Scientist: One aspartate on the target, a helix-turn-helix domain protein from Roseburia, meets an arginine from an antibody's VH and both an arginine and a lysine from its VL. That antibody Fv is our starting design.

The target sequence is: MIINNIRRVIRSKGLKQCVVAEKAGFTPNAFSSMLNERKAIMAEYIPDIALALGVSVNELYKKGDD

The starting design is: VH: QVQLVQSGAEVKKPGASVKVSCKASGYTFTDTVIHWVRQAPGQGLEWMGYIINSYGSAKYAQNFQDRVTMTRDTSISTAYMELSRLRSDDTAVYYCARPLNPDRIGNMKYWGQGTTVTVSS VL: DIVMSQSPSSLSASVGDRVTITCKSSQSLTRGYSVKNSLAWYQQKPGKSPKLLIYWGSKLASGVPDRFSGSGSGTDFTLTISSLQPEDFATYYCQQDRDGFTFGQGTKLEIK

Predicted structure:
């Protein structure tokens, strides 16, 4: 699941969620809503999020441990 | 309709501080950020920072980081920009602005009318 | 620190002319999805607030006449006005929002 991969990368790199949001071009409120499944993550958002996390898009689609 | 209405013109002496207000209406204030941008007479636009209205935290442009404080009062949907230790080259029009998409932080669609701050001895 | 350079600094033109203004950035503004560039164009008339014209490099903001267009990618971007109207005499700014929010120095468009 892409949300779990996003959370995993944030945790493993010691990043702050609000900093990732801003770097990806989102308000912290909108990004939090996406990660809590209150707001959809549109496909066009994924490259922005991957760039903010410093990973490839493929890293966010990897089958994870969740 | 989204509107941003700023406080009136200010005249200040060097060394003083100024606090400009920006009252928002027509949307949920806490869903977005408010940017502050200034423009000295005859000069270009200069980004100063933005405040995250829900959290109250701000991100400042590097050259303002030691003199600017951005705050807000969510109960009256108002953002504030305070610039301290004023110099004559802080004379400018100060604008507040809001993003086109409230979920995003860029593409400043909605602007206040501007507040003229004059710093003179 | 992304530096934005506009050219020319000013130009004179007549009503009906085709006008081109360029903007260069010190780093690529193309995000991972190539159709969305972190670049906007603003118009400002004396005594007025800036007006958003173009965002994401080429997307026309609502209410902006279609004689305005944005093009480019990477570090090189262009604003084009296909047939200049009297109300288009203004100063134009590009702005990056990939990292921070840096404006170009502006291009003043004057009546010839």
């Amino acid at each position: 699941m892409i949300i779990n991969n996003i959370r995993r990368v944030i945790r493993s790199k010691g990043l702050k969620q609000c900093v990732v949001a801003e770097k990806a071009g989102f308000t912290p409120n909108a990004f939090s809503s996406m990660l809590n499944e209150r707001k959809a993550i549109m496909a066009e958002y994924i490259p922005d999020i991957a760039l903010a996390l410093g990973v490839s898009v493929n890293e966010l689609y990897k089958k994870g441990d969740d | 309709q989204v509107q941003l209405v700023q406080s009136g013109a200010e005249v200040k002496k060097p060394g003083a501080s100024v606090k400009v207000s920006c009252k928002a209406s027509g949307y949920t204030f806490t869903d977005t950020v408010i940017h502050w941008v200034r423009q000295a007479p005859g000069q270009g636009l200069e980004w100063m920072g933005y405040i995250i209205n829900s959290y109250g935290s701000a991100k400042y442009a590097q050259n303002f980081q030691d003199r600017v404080t951005m705050t807000r009062d969510t109960s009256i949907s108002t953002a504030y920009m305070e610039l301290s230790r004023l110099r004559s080259d802080d004379t400018a029009v100060y604008y507040c602005a809001r993003p086109l998409n409230p979920d995003r932080i860029g593409n400043m669609k909605y602007w206040g009318q501007g507040t003229t701050v004059t710093v003179s001895s | 620190d992304i530096v934005m350079s506009q050219s020319p600094s000013s130009l004179s033109a007549s009503v009906g002319d085709r006008v081109t203004i360029t903007c260069k950035s010190s780093q690529s503004l193309t995000r991972g999805y190539s159709v969305k560039n972190s670049l906007a164009w603003y118009q400002q008339k004396p005594g007025k607030s800036p007006k958003l014209l173009i965002y994401w490099g080429s997307k026309l903001a609502s209410g902006v006449p279609d004689r305005f267009s944005g093009s480019g990618s990477g570090t090189d971007f262009t604003l084009t006005i296909s047939s200049l109207q009297p109300e288009d005499f203004a100063t134009y700014y590009c702005q990056q929002d990939r990292d921070g929010f840096t404006f170009g120095q502006g291009t003043k468009l004057e009546i010839k």

Colleague: All structures and binding changes here come from computer predictions, not laboratory measurements. Numbering is sequential along each chain, with no antibody scheme. Binder residues carry VH or VL, and the rest belong to the target.

Scientist: Would VH Pro102Glu + VL Tyr33Gln make the binder better?

Colleague: Probably, yes, and this candidate becomes the current lead. In CDR-L1, VL Tyr33 only grazes target Pro47, whereas glutamine rests against Val57 and hydrogen-bonds to its backbone. VH position 102, in CDR-H3, just brushes Thr27 either way. The flexible amide's new bond is the likelier explanation, though the changes come together.

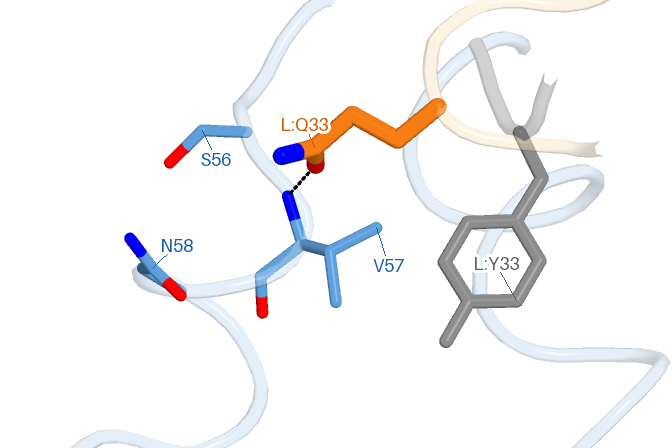
VL Tyr33Gln near target Ser56, Val57 and Asn58, with the old binder laid onto the new pose, the old side chain gray, the new one orange and target residues blue. Each close-up shows one of several predicted models, with close polar atoms joined by dashes; the text follows the consensus of the predictions, so the two can differ.

Scientist: Is binding impaired by VH Tyr55Arg + VH Glu102Pro?

Colleague: Not at all; it's predicted to be enhanced, so this is now the current lead. In CDR-H2, arginine lies against target Pro28 as tyrosine does, and the restored proline still skims Thr27. A backbone hydrogen bond between VH Thr30 and target Asn29 is lost. These contacts don't explain the gain.

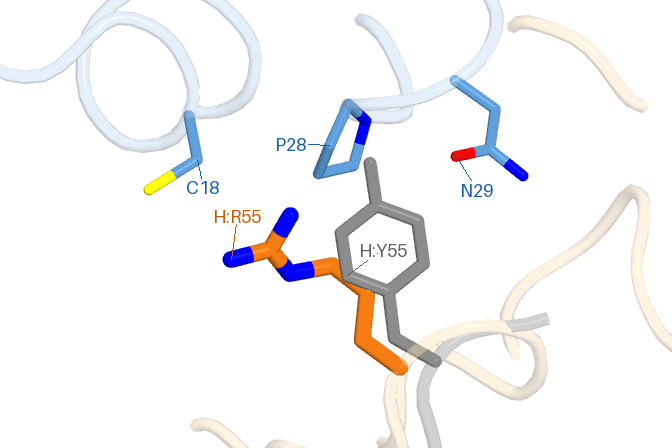
VH Tyr55Arg beside target Cys18, Pro28 and Asn29.

Scientist: Does VH Asp103Asn + VH Arg104Asn disrupt association with the target?

Colleague: Yes, predicted association is severely disrupted. In the current lead's CDR-H3, VH Asp103 forms a salt bridge with target Lys39, contacts Ala30 and shares a backbone hydrogen bond with Thr27. VH Arg104 lies on Phe26 and pairs with Asp48. The candidate can't be placed reliably, so its contacts are unknown, but neutral asparagines cannot supply either salt bridge.

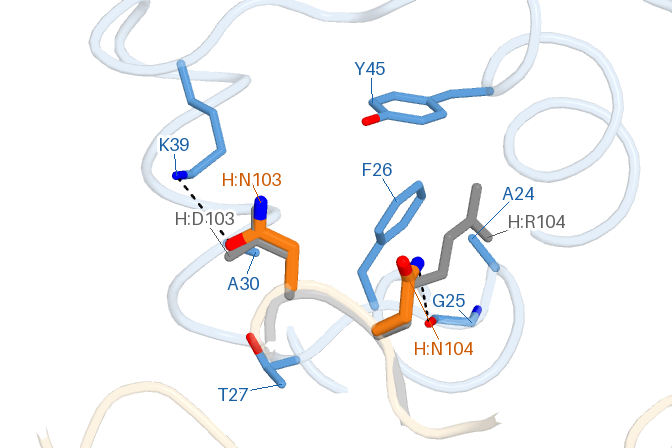
VH Asp103Asn + VH Arg104Asn, with target residues including Phe26, Thr27, Ala30 and Lys39.

Scientist: Does VH Arg104Tyr + VL Ser34Arg lose or gain affinity relative to the current lead?

Colleague: It loses a great deal of predicted affinity. Tyrosine keeps the contact with target Phe26 and adds Tyr45, but gives up the salt bridge to Asp48. VL position 34 sits against Pro47 with either side chain. Aromatic packing seems a poor substitute for the charge pair, although the VL change may also cost something.

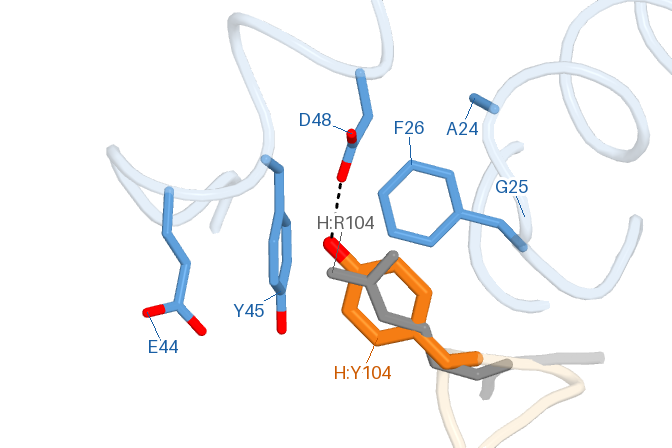
VH Arg104Tyr, with target residues including Phe26, Tyr45 and Asp48.

Scientist: Suppose someone swaps in VL Thr30Gly + VL Val35Asn. Is that an upgrade for binding?

Colleague: Yes, a predicted upgrade, and both changes join the current lead. Neither original CDR-L1 residue holds a steady contact. Afterward, glycine just grazes target Leu51 and asparagine still has no lasting partner. Both tolerate backbone shapes that threonine and valine resist, so the loop may settle more easily, but the contacts alone don't account for it.

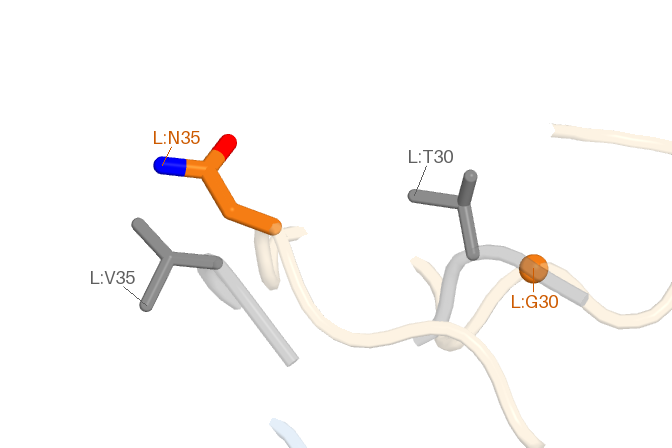
VL Thr30Gly + VL Val35Asn, with no target residue close enough to be drawn.

Scientist: I'm curious whether VH Arg104His + VL Gln33Ala leaves the target bound more firmly.

Colleague: No, far less firmly, by the prediction. Histidine still meets target Phe26, but it is shorter than arginine and mostly neutral, and the Asp48 salt bridge disappears. Alanine touches Pro47 in place of glutamine's packing against Ser56 and Val57 and its bond to the Val57 backbone. Each chain loses a polar link, and either loss could matter.

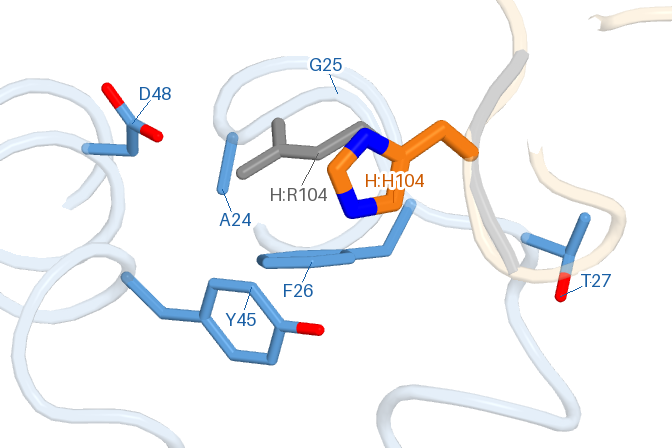
VH Arg104His, with target residues including Phe26, Tyr45 and Asp48.

Scientist: Would VH Ile52Leu + VL Ser34Pro make the binder better?

Colleague: Probably not; it looks worse. In CDR-H2, leucine keeps isoleucine's contact with target Pro28 and adds Thr27, but VH Arg55 comes off Pro28. Proline loses serine's contact with Pro47, and neighboring VL Gln33 shifts from Val57 to Pro47, giving up its hydrogen bond. Proline's constrained backbone may reshape CDR-L1.

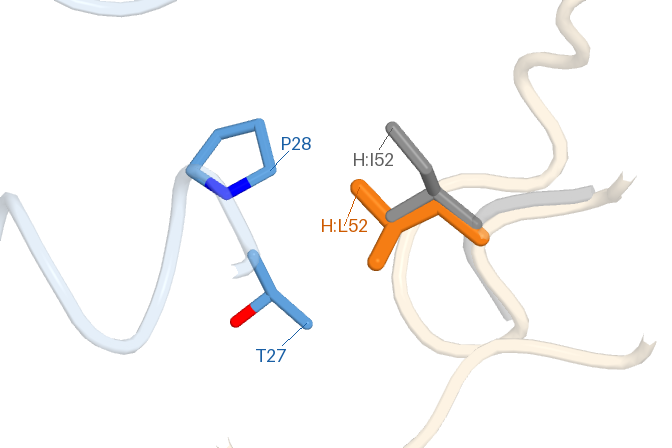
VH Ile52Leu beside target Thr27 and Pro28.

Scientist: Is binding impaired by VH Ile52Phe + VL Arg31Val?

Colleague: Yes, modelled binding is impaired. The larger phenylalanine spreads from target Pro28 onto Thr27 and Asn29, while VH Arg55 again loses Pro28. Valine touches Pro47 and Asp48 but cannot replace arginine's salt bridge to Asp48, and VL Gln33 lets go of Val57. The added packing apparently doesn't repay those losses.

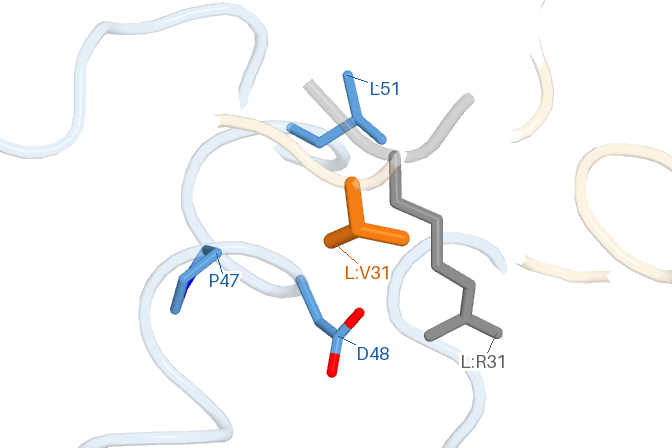
VL Arg31Val beside target Pro47, Asp48 and Leu51.

Scientist: Does VH Tyr50Val + VH Arg55Ser disrupt association?

Colleague: Yes, association is expected to suffer. Both CDR-H2 side chains shrink and lose steady contact: valine has no hydroxyl for tyrosine's hydrogen bond to target Glu22, and serine no longer reaches Pro28. VH Ile105 also leaves Glu22. New salt bridges from VH Arg104 and VL Lys36 to target Glu44 don't appear to compensate.

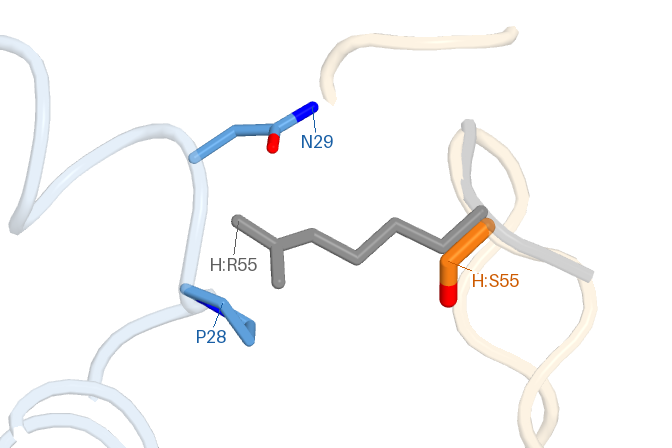
VH Arg55Ser near target Pro28 and Asn29.

Scientist: Does VH Arg55Tyr + VH Asp103Tyr lose or gain affinity?

Colleague: It loses computed affinity. VH position 55 stays against target Pro28. VH Tyr103 keeps the backbone bond to Thr27 and the packing with Ala30 and Lys39, but lacks the charge for a salt bridge. That loss may contribute, as may undoing the earlier arginine change. Elsewhere, VL Lys36 pairs with Glu44 and VL Arg98 meets Leu51, without rescuing the candidate.

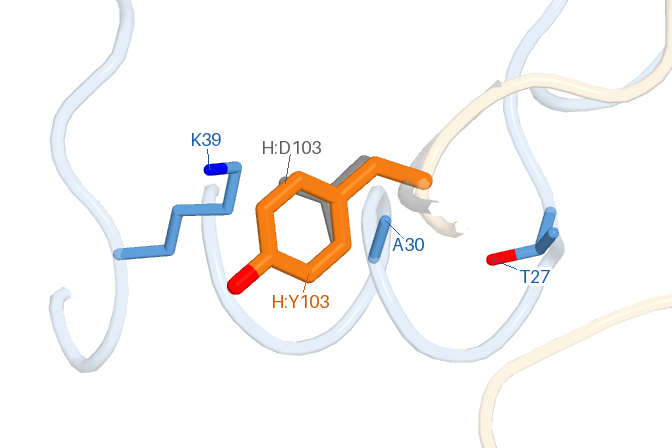
VH Asp103Tyr beside target Thr27, Ala30 and Lys39.

Scientist: Suppose someone swaps in VL Arg31Lys + VL Gln33Tyr. Is that an upgrade?

Colleague: No, a predicted downgrade. Lysine preserves the salt bridge to target Asp48 and adds contact with Leu51. Tyrosine still lies against Val57, but loses Ser56 and the hydrogen bond to the Val57 backbone. Since the charge pair survives, I suspect the missing glutamine, though lysine isn't tested alone.

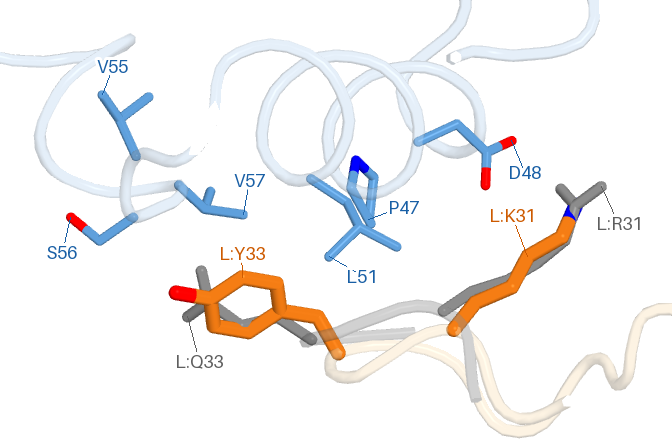
VL Arg31Lys + VL Gln33Tyr, with target residues including Asp48, Leu51, Ser56 and Val57.

Scientist: Does VH Tyr50Thr + VL Gln33Gly leave the target bound more firmly than the current lead does?

Colleague: No, the modelled hold is much weaker. Threonine has a hydroxyl but is presumably too short for tyrosine's bond to target Glu22. Glycine, with no side chain, keeps none of glutamine's contacts with Ser56 and Val57. CDR-H3 gains hydrogen bonds, from VH Asp103 to Tyr45 and from VH Arg104 to the Ala24 backbone, but they seem insufficient.

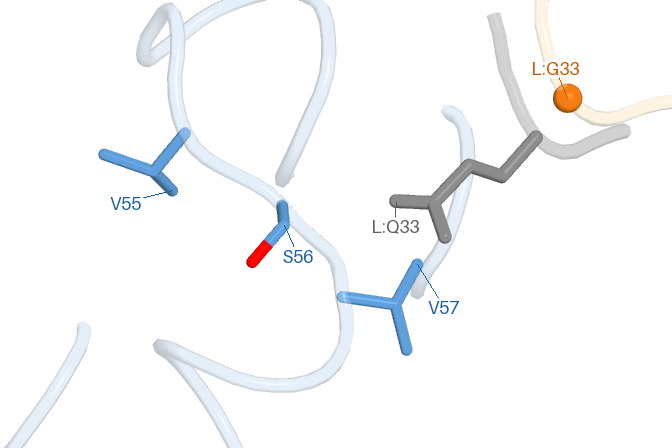
VL Gln33Gly near target Val55, Ser56 and Val57.

Scientist: Would VH Ile105Glu + VL Gly30Asn make the binder better?

Colleague: Probably not; it looks far worse. VH Ile105 nestles against target Glu22, Gly25 and Thr27, and bonds backbone to backbone with Gly25. Glutamate only skims Gly25, Thr27 and Pro28, perhaps repelled by Glu22, while VL Asn30 loses glycine's faint touch on Leu51. CDR-H3 picks up Met34 and Tyr45, but the links from VH Tyr50 to Glu22, VL Arg31 to Asp48 and VL Gln33 to the Val57 backbone all break.

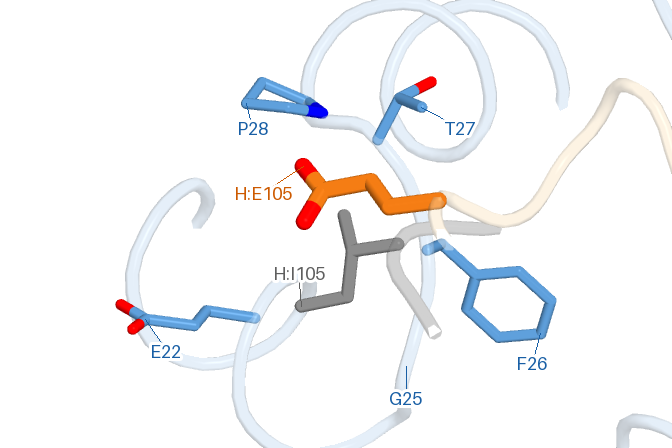
VH Ile105Glu, with target residues including Glu22, Gly25 and Thr27.

Scientist: Is binding impaired by VH Ile105Pro + VL Arg31Tyr?

Colleague: Yes, predicted binding is badly impaired. Proline rests on target Phe26 and Thr27, but it has no backbone NH to donate, and the Gly25 bond is gone. Tyrosine trades the Asp48 salt bridge for packing against Lys23 and Ala24 and hydrogen bonds to their backbones. VH gains contacts along Thr27 to Asn29, while VH Tyr50 loses its Glu22 bond and VL Gln33 leaves Val57, suggesting a shifted fit.

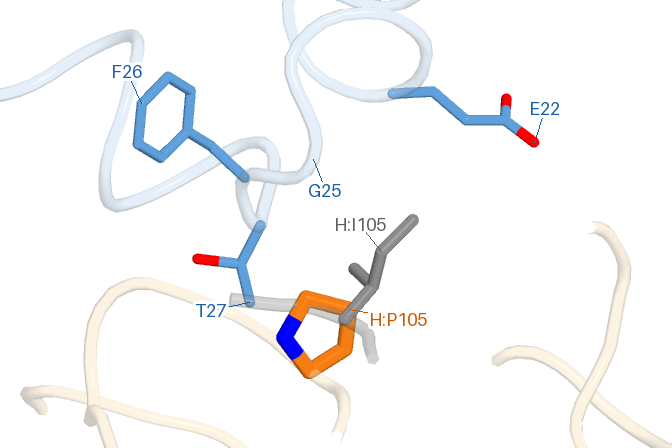
VH Ile105Pro beside target Glu22, Gly25, Phe26 and Thr27.

Scientist: Does VH Asp103Glu + VH Ile105Leu disrupt association?

Colleague: Yes, computed association is strongly disrupted, and the contacts don't explain why. Both positions keep their partners. Glutamate even adds a hydrogen bond to target Tyr45, leucine adds Phe26, and VH Arg104 bonds to the Ala24 backbone. Perhaps the extra length or altered branching strains CDR-H3.

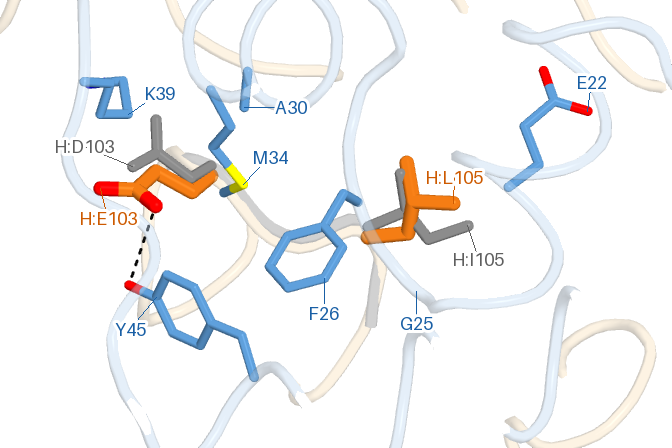
VH Asp103Glu + VH Ile105Leu, with target residues including Glu22, Phe26, Lys39 and Tyr45.

Scientist: Does VH Asp31Tyr + VH Arg104Trp lose or gain affinity?

Colleague: It is predicted to lose heavily. Tryptophan merely brushes target Gly25, Phe26 and Thr27, forfeiting arginine's close packing and Asp48 salt bridge. In CDR-H1, tyrosine loses aspartate's slight touch on Thr27. VH Arg55 leaves Pro28 and VL Gln33 loses its hydrogen bond, while VH Lys59 gains Glu22 and VL Arg31 bonds to the Ala24 backbone. Again, a ring seems unable to stand in for the charge.

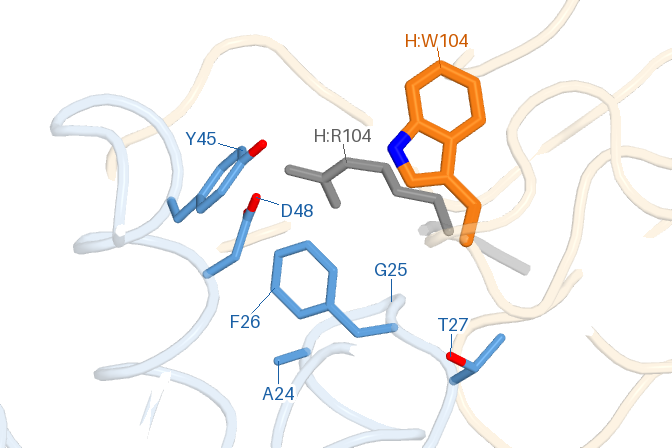
VH Arg104Trp, with target residues including Gly25, Phe26, Thr27 and Asp48.

Scientist: Which candidate is best overall?

Colleague: The current lead, which differs from the start by VH Tyr55Arg + VL Thr30Gly + VL Tyr33Gln + VL Val35Asn. Its predicted binding is far better than the starting design's, with moderate confidence in the modelled interface.

Its sequence is: VH: QVQLVQSGAEVKKPGASVKVSCKASGYTFTDTVIHWVRQAPGQGLEWMGYIINSRGSAKYAQNFQDRVTMTRDTSISTAYMELSRLRSDDTAVYYCARPLNPDRIGNMKYWGQGTTVTVSS VL: DIVMSQSPSSLSASVGDRVTITCKSSQSLGRGQSNKNSLAWYQQKPGKSPKLLIYWGSKLASGVPDRFSGSGSGTDFTLTISSLQPEDFATYYCQQDRDGFTFGQGTKLEIK

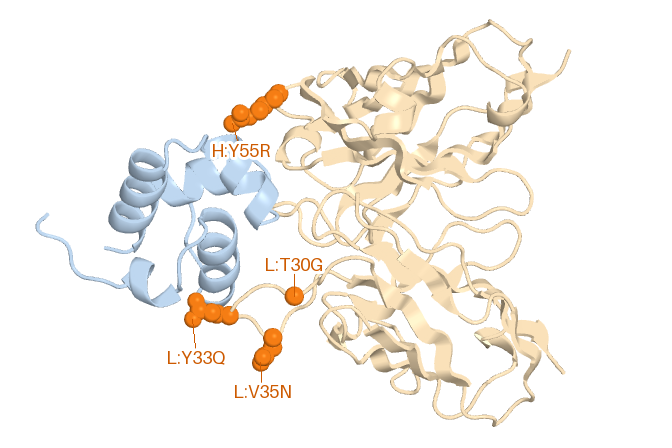
The whole final complex, with the target pale blue, the binder pale orange and side chains that differ from the start as orange spheres.

Scientist: So what does this target want from a binder?

Colleague: The changes come in pairs, so single preferences are inferences. At the core, the predictions favor a short acid at VH 103 for target Lys39, arginine at VH 104 for Phe26 and Asp48, and isoleucine at VH 105 against Glu22, Gly25 and Thr27, with the loop's backbone bonded to Gly25 and Thr27. Every candidate replacing VH Arg104 or VH Ile105 fares far worse.

Around that core, they favor positive side chains at VL 31 and VL 36 facing Asp48, though the latter is never varied, and glutamine at VL 33 for the Val57 backbone. In CDR-H2, the favored arrangement has VH Tyr50 bonding to Glu22, the unvaried VH Ser54 to Asn29, and VH Ile52 and VH Arg55 against Pro28. VL Gly30 and VL Asn35 are favored together, possibly for loop shape.

The predictions argue against trading salt bridges for neutral or aromatic packing, shortening the side chains that reach Glu22 and Val57, putting an acid beside Glu22, or placing proline at VH 105 or VL 34. In the CDR-H3 core, even a conservative pair of changes that adds contacts is disfavored.